The target is a MIP18 family-like domain-containing protein: MNNNDTVLDALSEVVDPEMGISVTELGLIYGVERKQGHVEVTMTLTSPGCPVAPEIMAAVHRAALSVEDVESVHVNLTFSPVWNPRIHATEDAQMELGVF

The starting design is a 91-residue minibinder: GLPPFAILFTEKGGERFDLLVNVAGIGMEVRLDFKNLTAEVQFDDRPEIIFNATVLEHDFDEKRDTILVAFSFTDKDGELNLYSLMARRLQ

This is the structural model for those sequences.
Amino acid sequence: MNNNDTVLDALSEVVDPEMGISVTELGLIYGVERKQGHVEVTMTLTSPGCPVAPEIMAAVHRAALSVEDVESVHVNLTFSPVWNPRIHATEDAQMELGVF
Amino acid sequence: GLPPFAILFTEKGGERFDLLVNVAGIGMEVRLDFKNLTAEVQFDDRPEIIFNATVLEHDFDEKRDTILVAFSFTDKDGELNLYSLMARRLQ
């Protein structure tokens, strides 16, 4: 089984509270790596000054930690690359954001 | 040494706990202060650097002998790092 898909499924339920769109559909999750009971998540935010950054990151942490056999989670917040919705967001999310 | 996968705590008194962590090739000591909501994070491969972290969530479950903690710190590159750890008491 692909354990990364299980973590990604859990993360898909985390919603950006300002946009009302899943962090995975927004393309904010740059990577997930799982080794035994440890999960590494690399992610970004819609802007560097996002006022809800701690809330989103905490929700990502809780979602990843909820996956069976996960005992530790490390989330690294990066802006390299800077989030670009035309590249990173799904087509459905782009339509919801009004990005044409 | 610690086992290859271990997240263990010892109680230091005054709502302080020390965590010994070895997971997926990451070794660190975390010195928690739940009264002040602070932590010191020291990685085994860079022991000269101590990161000052903020405790975001914590739960000491005396019945199960477990600690669940989340903390954050800014690394040397200016990037925010969050850890969530489920630790058991060192026997």

The binder's seventh strand pairs with the target's backbone from Glu71 to Leu77, extending a β-sheet. On one face, binder side chains meet a target helix bearing Met57, His61 and Arg62; on the other, they meet the target's His38, His74 and Asn76. All structures and outcomes here are computed rather than measured. Each mutant is made from, and compared with, the incumbent, the best design so far.

The first mutant, asparagine 81 to glutamate, is predicted to bind the target less well. Asn81, on the pairing strand, hydrogen-bonds to the target's His74 and Asn76. Glutamate adds a charge and cannot donate a side-chain hydrogen bond, which may upset this arrangement, but the mutant has no reliable modelled position.

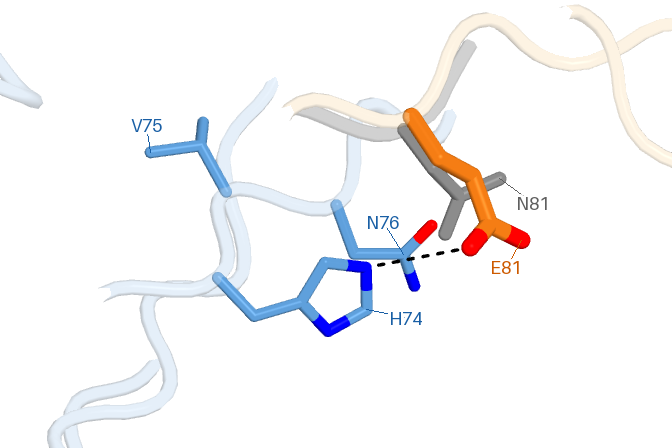
Asparagine 81 (gray) to glutamate (orange), with target residues His74, Val75 and Asn76 (blue). Only one of the repeated predictions is pictured each time, with dashes for its possible hydrogen bonds; the description keeps to bonds found in a majority of the models.

The thing to know about leucine 82 to threonine is that it greatly weakens the predicted interaction. Leu82 lies against the target's Met57 and His61 while its backbone pairs with Val75. The mutant's placement is uncertain; a shorter, more polar side chain probably covers this helical surface poorly.

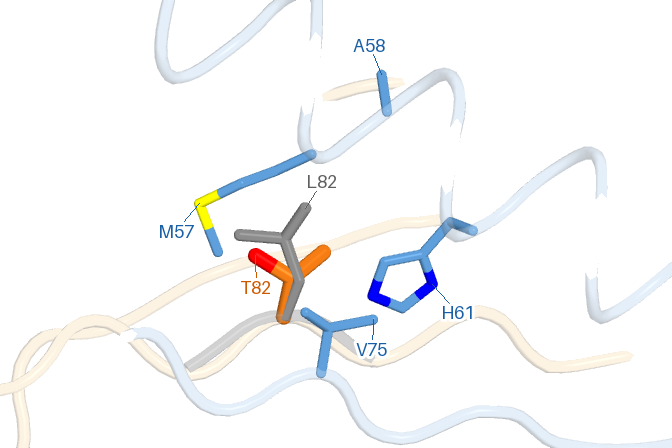
Leucine 82 to threonine, overlaid on the incumbent's pose, with target Met57, Ala58, His61 and Val75.

For isoleucine 7 to valine, the takeaway is that modelled binding deteriorates. Ile7, on the binder's first strand, rests against the target's Glu71. Valine is one carbon smaller and may fall short, though no dependable complex emerges to confirm this.

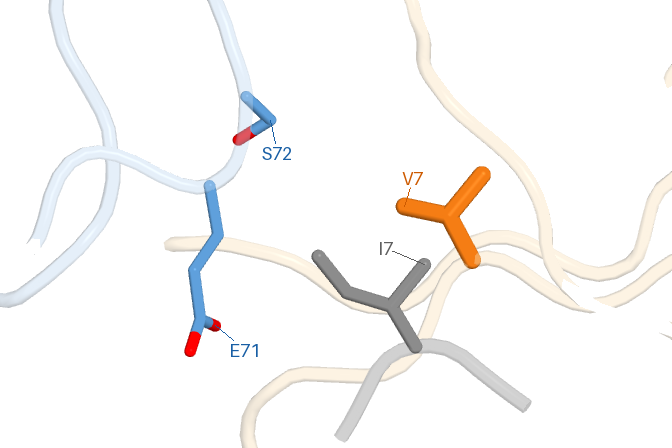
Isoleucine 7 to valine, with target Glu71 and Ser72.

According to the model, serine 84 to glutamine severely impairs recognition. Ser84 pairs with the backbone of target Val73, and it both touches and hydrogen-bonds to target His61. The mutant cannot be placed with confidence, perhaps because glutamine needs more room than the helix allows.

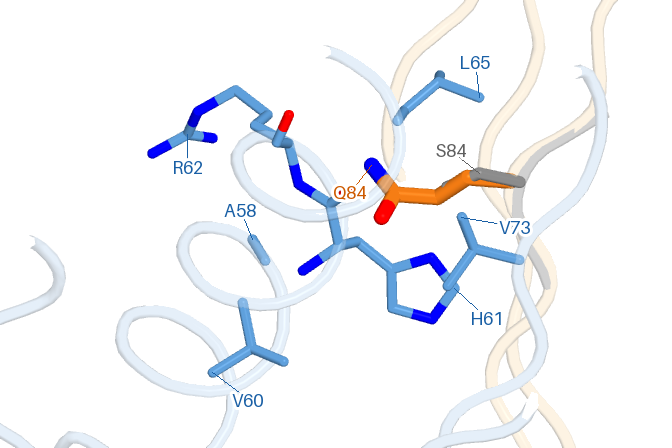
Serine 84 to glutamine, overlaid on the incumbent's pose, with target residues including His61, Leu65 and Val73.

As a result of changing valine 23 to glutamine, predicted affinity falls. Val23, on the second strand, contacts the target's His38. A flexible amide may suit that ring less than a compact hydrocarbon does, but the new contacts remain unresolved.

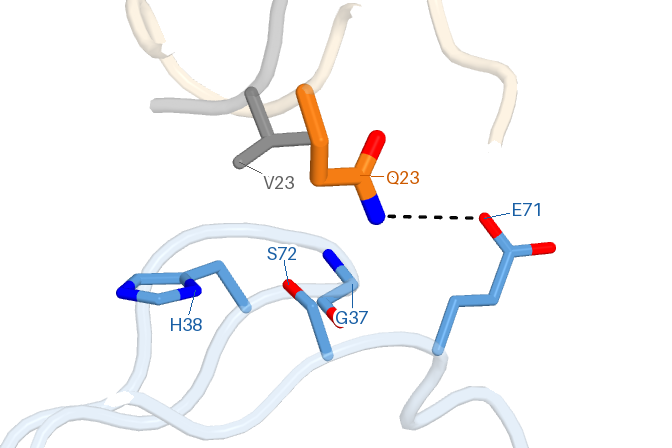
Valine 23 to glutamine, with target Gly37, His38, Glu71 and Ser72.

With serine 84 to isoleucine, computed affinity turns out far lower, and no trustworthy pose results. Isoleucine removes the hydroxyl beside target His61 and adds a bulky branch. Since polar and nonpolar replacements both fare badly, size is the likelier problem.

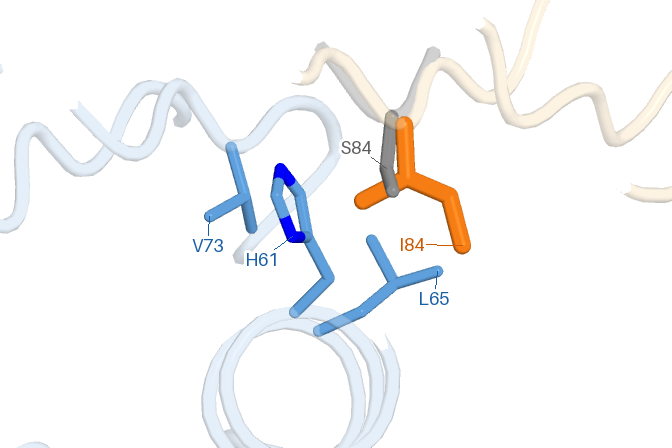
Serine 84 to isoleucine, with target His61, Leu65 and Val73.

The leucine 82 to histidine mutant is expected to bind much worse. Its geometry is uncertain, but histidine has ample bulk, so the patch formed by target Met57 and His61 seems to require a suitable shape and hydrophobic character as well.

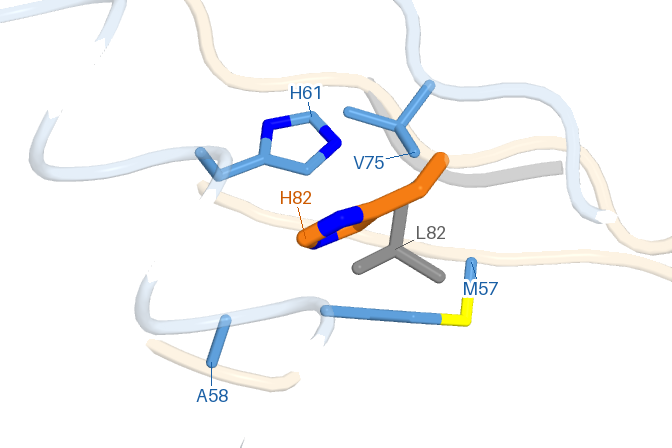
Leucine 82 to histidine, overlaid on the incumbent's pose, with target Met57, Ala58, His61 and Val75.

What matters about isoleucine 7 to asparagine is that it sharply weakens the modelled interaction. No convincing arrangement replaces the packing against target Glu71. Asparagine is polar and a poor strand former, either of which could explain a larger penalty than valine's.

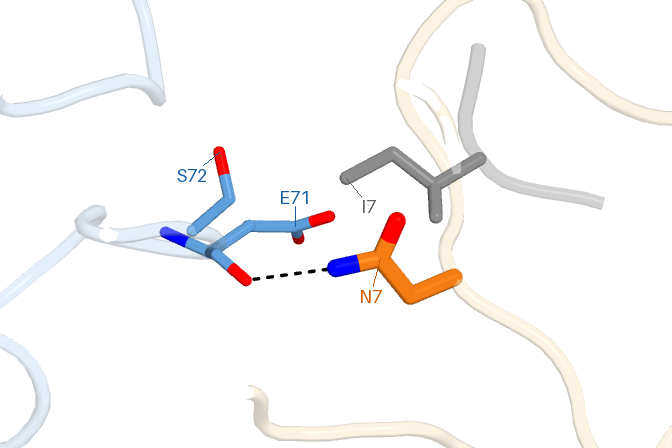
Isoleucine 7 to asparagine, with target Glu71 and Ser72.

The lesson of methionine 86 to arginine is that predicted binding improves greatly. Met86, on the pairing strand, lies against target Glu71 and bonds to its backbone. Arginine keeps both contacts, adding a salt bridge to Glu71 and a hydrogen bond to the backbone of target Leu65. These apparently outweigh the loss of binder Phe5's contact with target Gln36 and of a backbone hydrogen bond from binder Ser84 to target His61. This mutant becomes the incumbent.

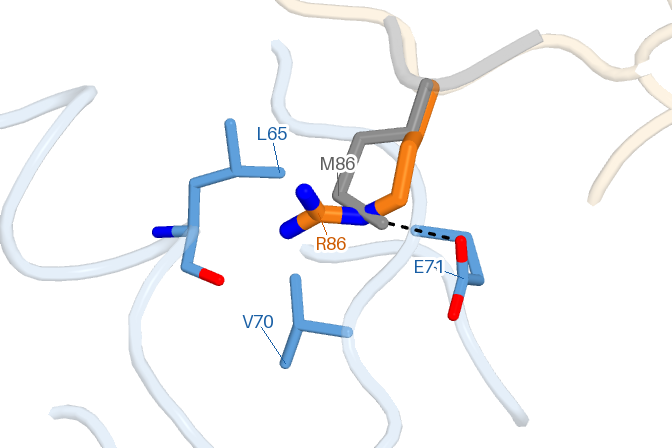
Methionine 86 to arginine, with target Leu65, Val70 and Glu71.

In the model, alanine 24 to aspartate impairs recognition. This loop position touches the target's Lys35 and His38 before and after, and aspartate adds a salt bridge to Lys35. The contacts do not explain the decline; stripping water from the carboxylate may cost more than the bridge returns.

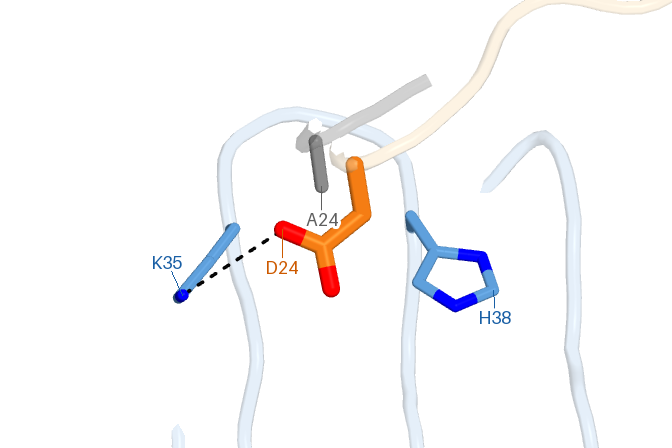
Alanine 24 to aspartate, with target Lys35 and His38.

On changing isoleucine 7 to methionine, much predicted affinity is lost. Methionine keeps the contact with target Glu71 and reaches Ser72, which binder Leu85 ceases to touch. Binder Arg86 gains a hydrogen bond to the backbone of target Val70. This exchange hardly accounts for so large a drop, but all three replacements suggest that isoleucine's particular size and branching matter.

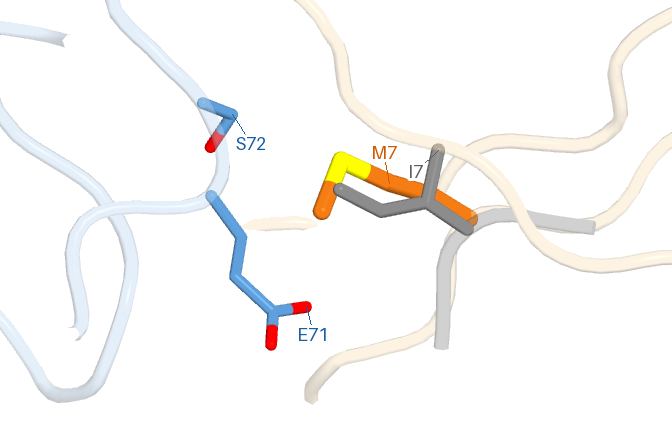
Isoleucine 7 to methionine, with target Glu71 and Ser72.

Following leucine 85 to lysine, computed affinity comes out lower. Leu85, on the pairing strand, sits against target Ser72, whereas lysine only grazes Glu71 and Ser72. The binder's Phe5 and Ile7 also part from target Glu71, and Phe5 from target Gly37, suggesting that the charge unsettles a hydrophobic cluster.

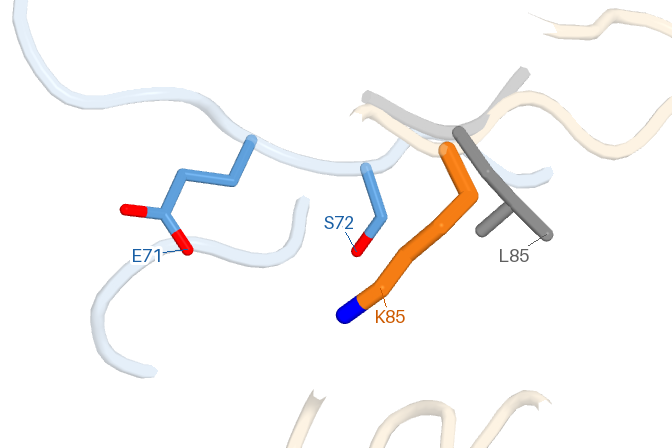
Leucine 85 to lysine, with target Glu71 and Ser72.

The leucine 82 to methionine mutant is predicted to bind about equally well. It preserves the packing against target Met57 and His61 and the pairing with Val75, and adds a backbone hydrogen bond to His61. Unlike threonine and histidine, methionine offers a leucine-like hydrophobic surface, which appears sufficient. The incumbent keeps leucine.

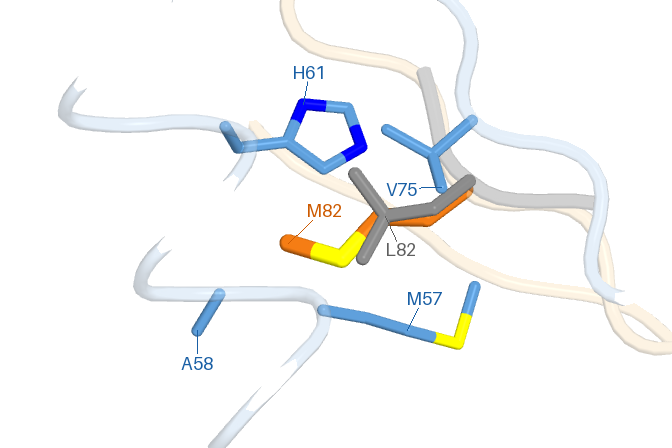
Leucine 82 to methionine, with target Met57, Ala58, His61 and Val75.

The point about tyrosine 83 to tryptophan is that it strengthens the modelled interaction. From the pairing strand, tyrosine contacts target His74, while the larger indole spans both His74 and His38. This broader packing plausibly compensates for a lost hydrogen bond between binder Asn81 and target Asn76. Trp83 is carried forward.

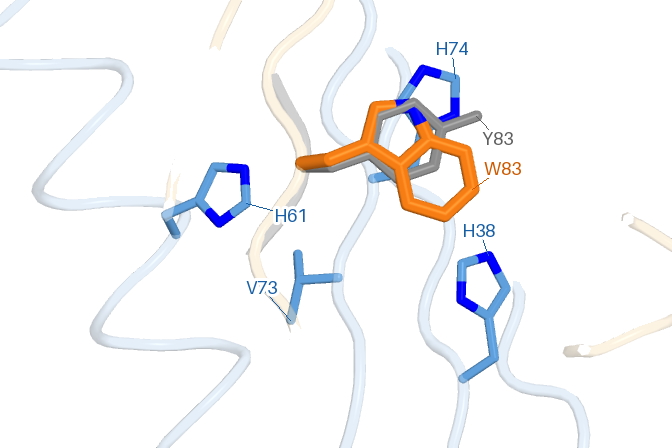
Tyrosine 83 to tryptophan, with target His38, His61, Val73 and His74.

For serine 84 to asparagine, the upshot is that predicted binding deteriorates badly. The incumbent's serine fits against target His61 and pairs with Val73, whereas the mutant finds no well-defined position. Even this modest enlargement seems to crowd the site.

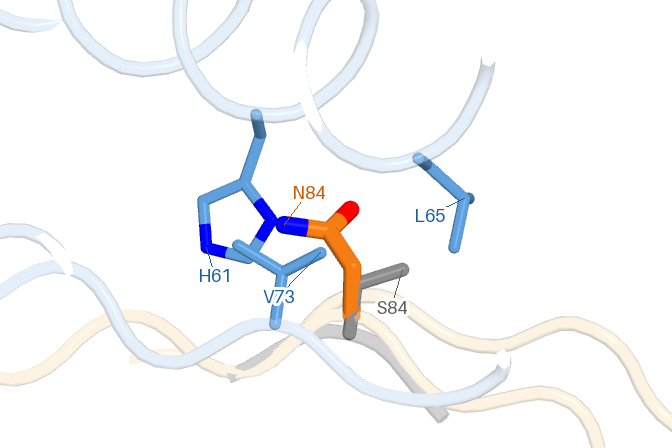
Serine 84 to asparagine, overlaid on the incumbent's pose, with target His61, Leu65 and Val73.

By the model's account, leucine 85 to phenylalanine enhances recognition. Both side chains touch target Ser72, but elsewhere target His61 gains a hydrogen bond with binder Glu57 and a contact with binder Ala70. The ring preserves the hydrophobicity that lysine removes and may subtly adjust how the sheet sits. Phe85 joins the incumbent.

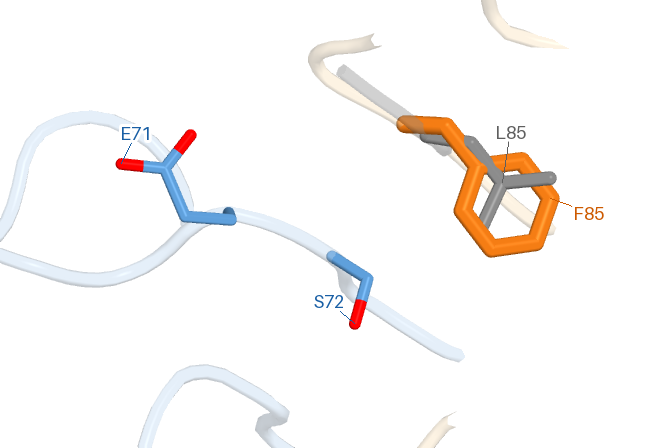
Leucine 85 to phenylalanine, with target Glu71 and Ser72.

As a result of asparagine 81 to tryptophan, expected affinity drops steeply. In this incumbent, Asn81 again hydrogen-bonds to target His74 and Asn76; tryptophan merely brushes His74. Binder Glu57 and Ala70 lose their contacts with target His61, and binder Ala24 leaves target Lys35. As with glutamate, the small amide's bonding pattern appears hard to replace.

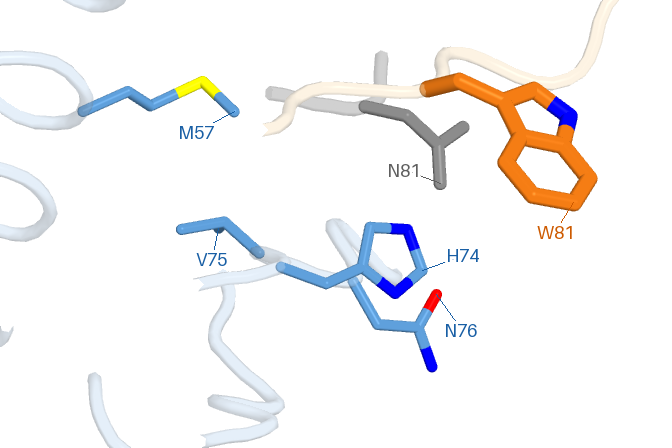
Asparagine 81 to tryptophan, with target Met57, His74, Val75 and Asn76.

The best design overall carries Trp83, Phe85 and Arg86, and is predicted to bind far better than the start: GLPPFAILFTEKGGERFDLLVNVAGIGMEVRLDFKNLTAEVQFDDRPEIIFNATVLEHDFDEKRDTILVAFSFTDKDGELNLWSFRARRLQ

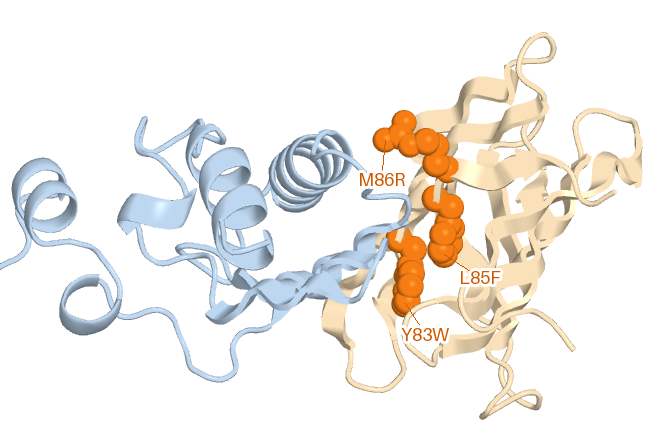
The final complex, with the target pale blue, the binder pale orange and the mutated side chains as orange spheres.

The predictions favor a binder whose residues 80 to 86 pair with the target's strand and fit its two faces differently. Toward the helix, they favor leucine or methionine at binder position 82, a small serine at 84, and an arginine at 86 that reaches target Glu71 and the Leu65 backbone. On the other face, they favor asparagine at 81 for hydrogen bonding, tryptophan at 83 across the target's histidines, and phenylalanine at 85. The binder's Ile7, Val23 and Ala24 supply nonpolar support. Its Glu57, Glu79 and Leu80 also contact the target, though no mutant tests them.

The changes to avoid, by these predictions, are added bulk at 84, polar side chains at 23 or 82, an acid or large ring at 81, lysine at 85, and departures from isoleucine at 7. Aspartate at 24 is also disfavored despite its salt bridge, so an added contact alone is no assurance of better modelled binding.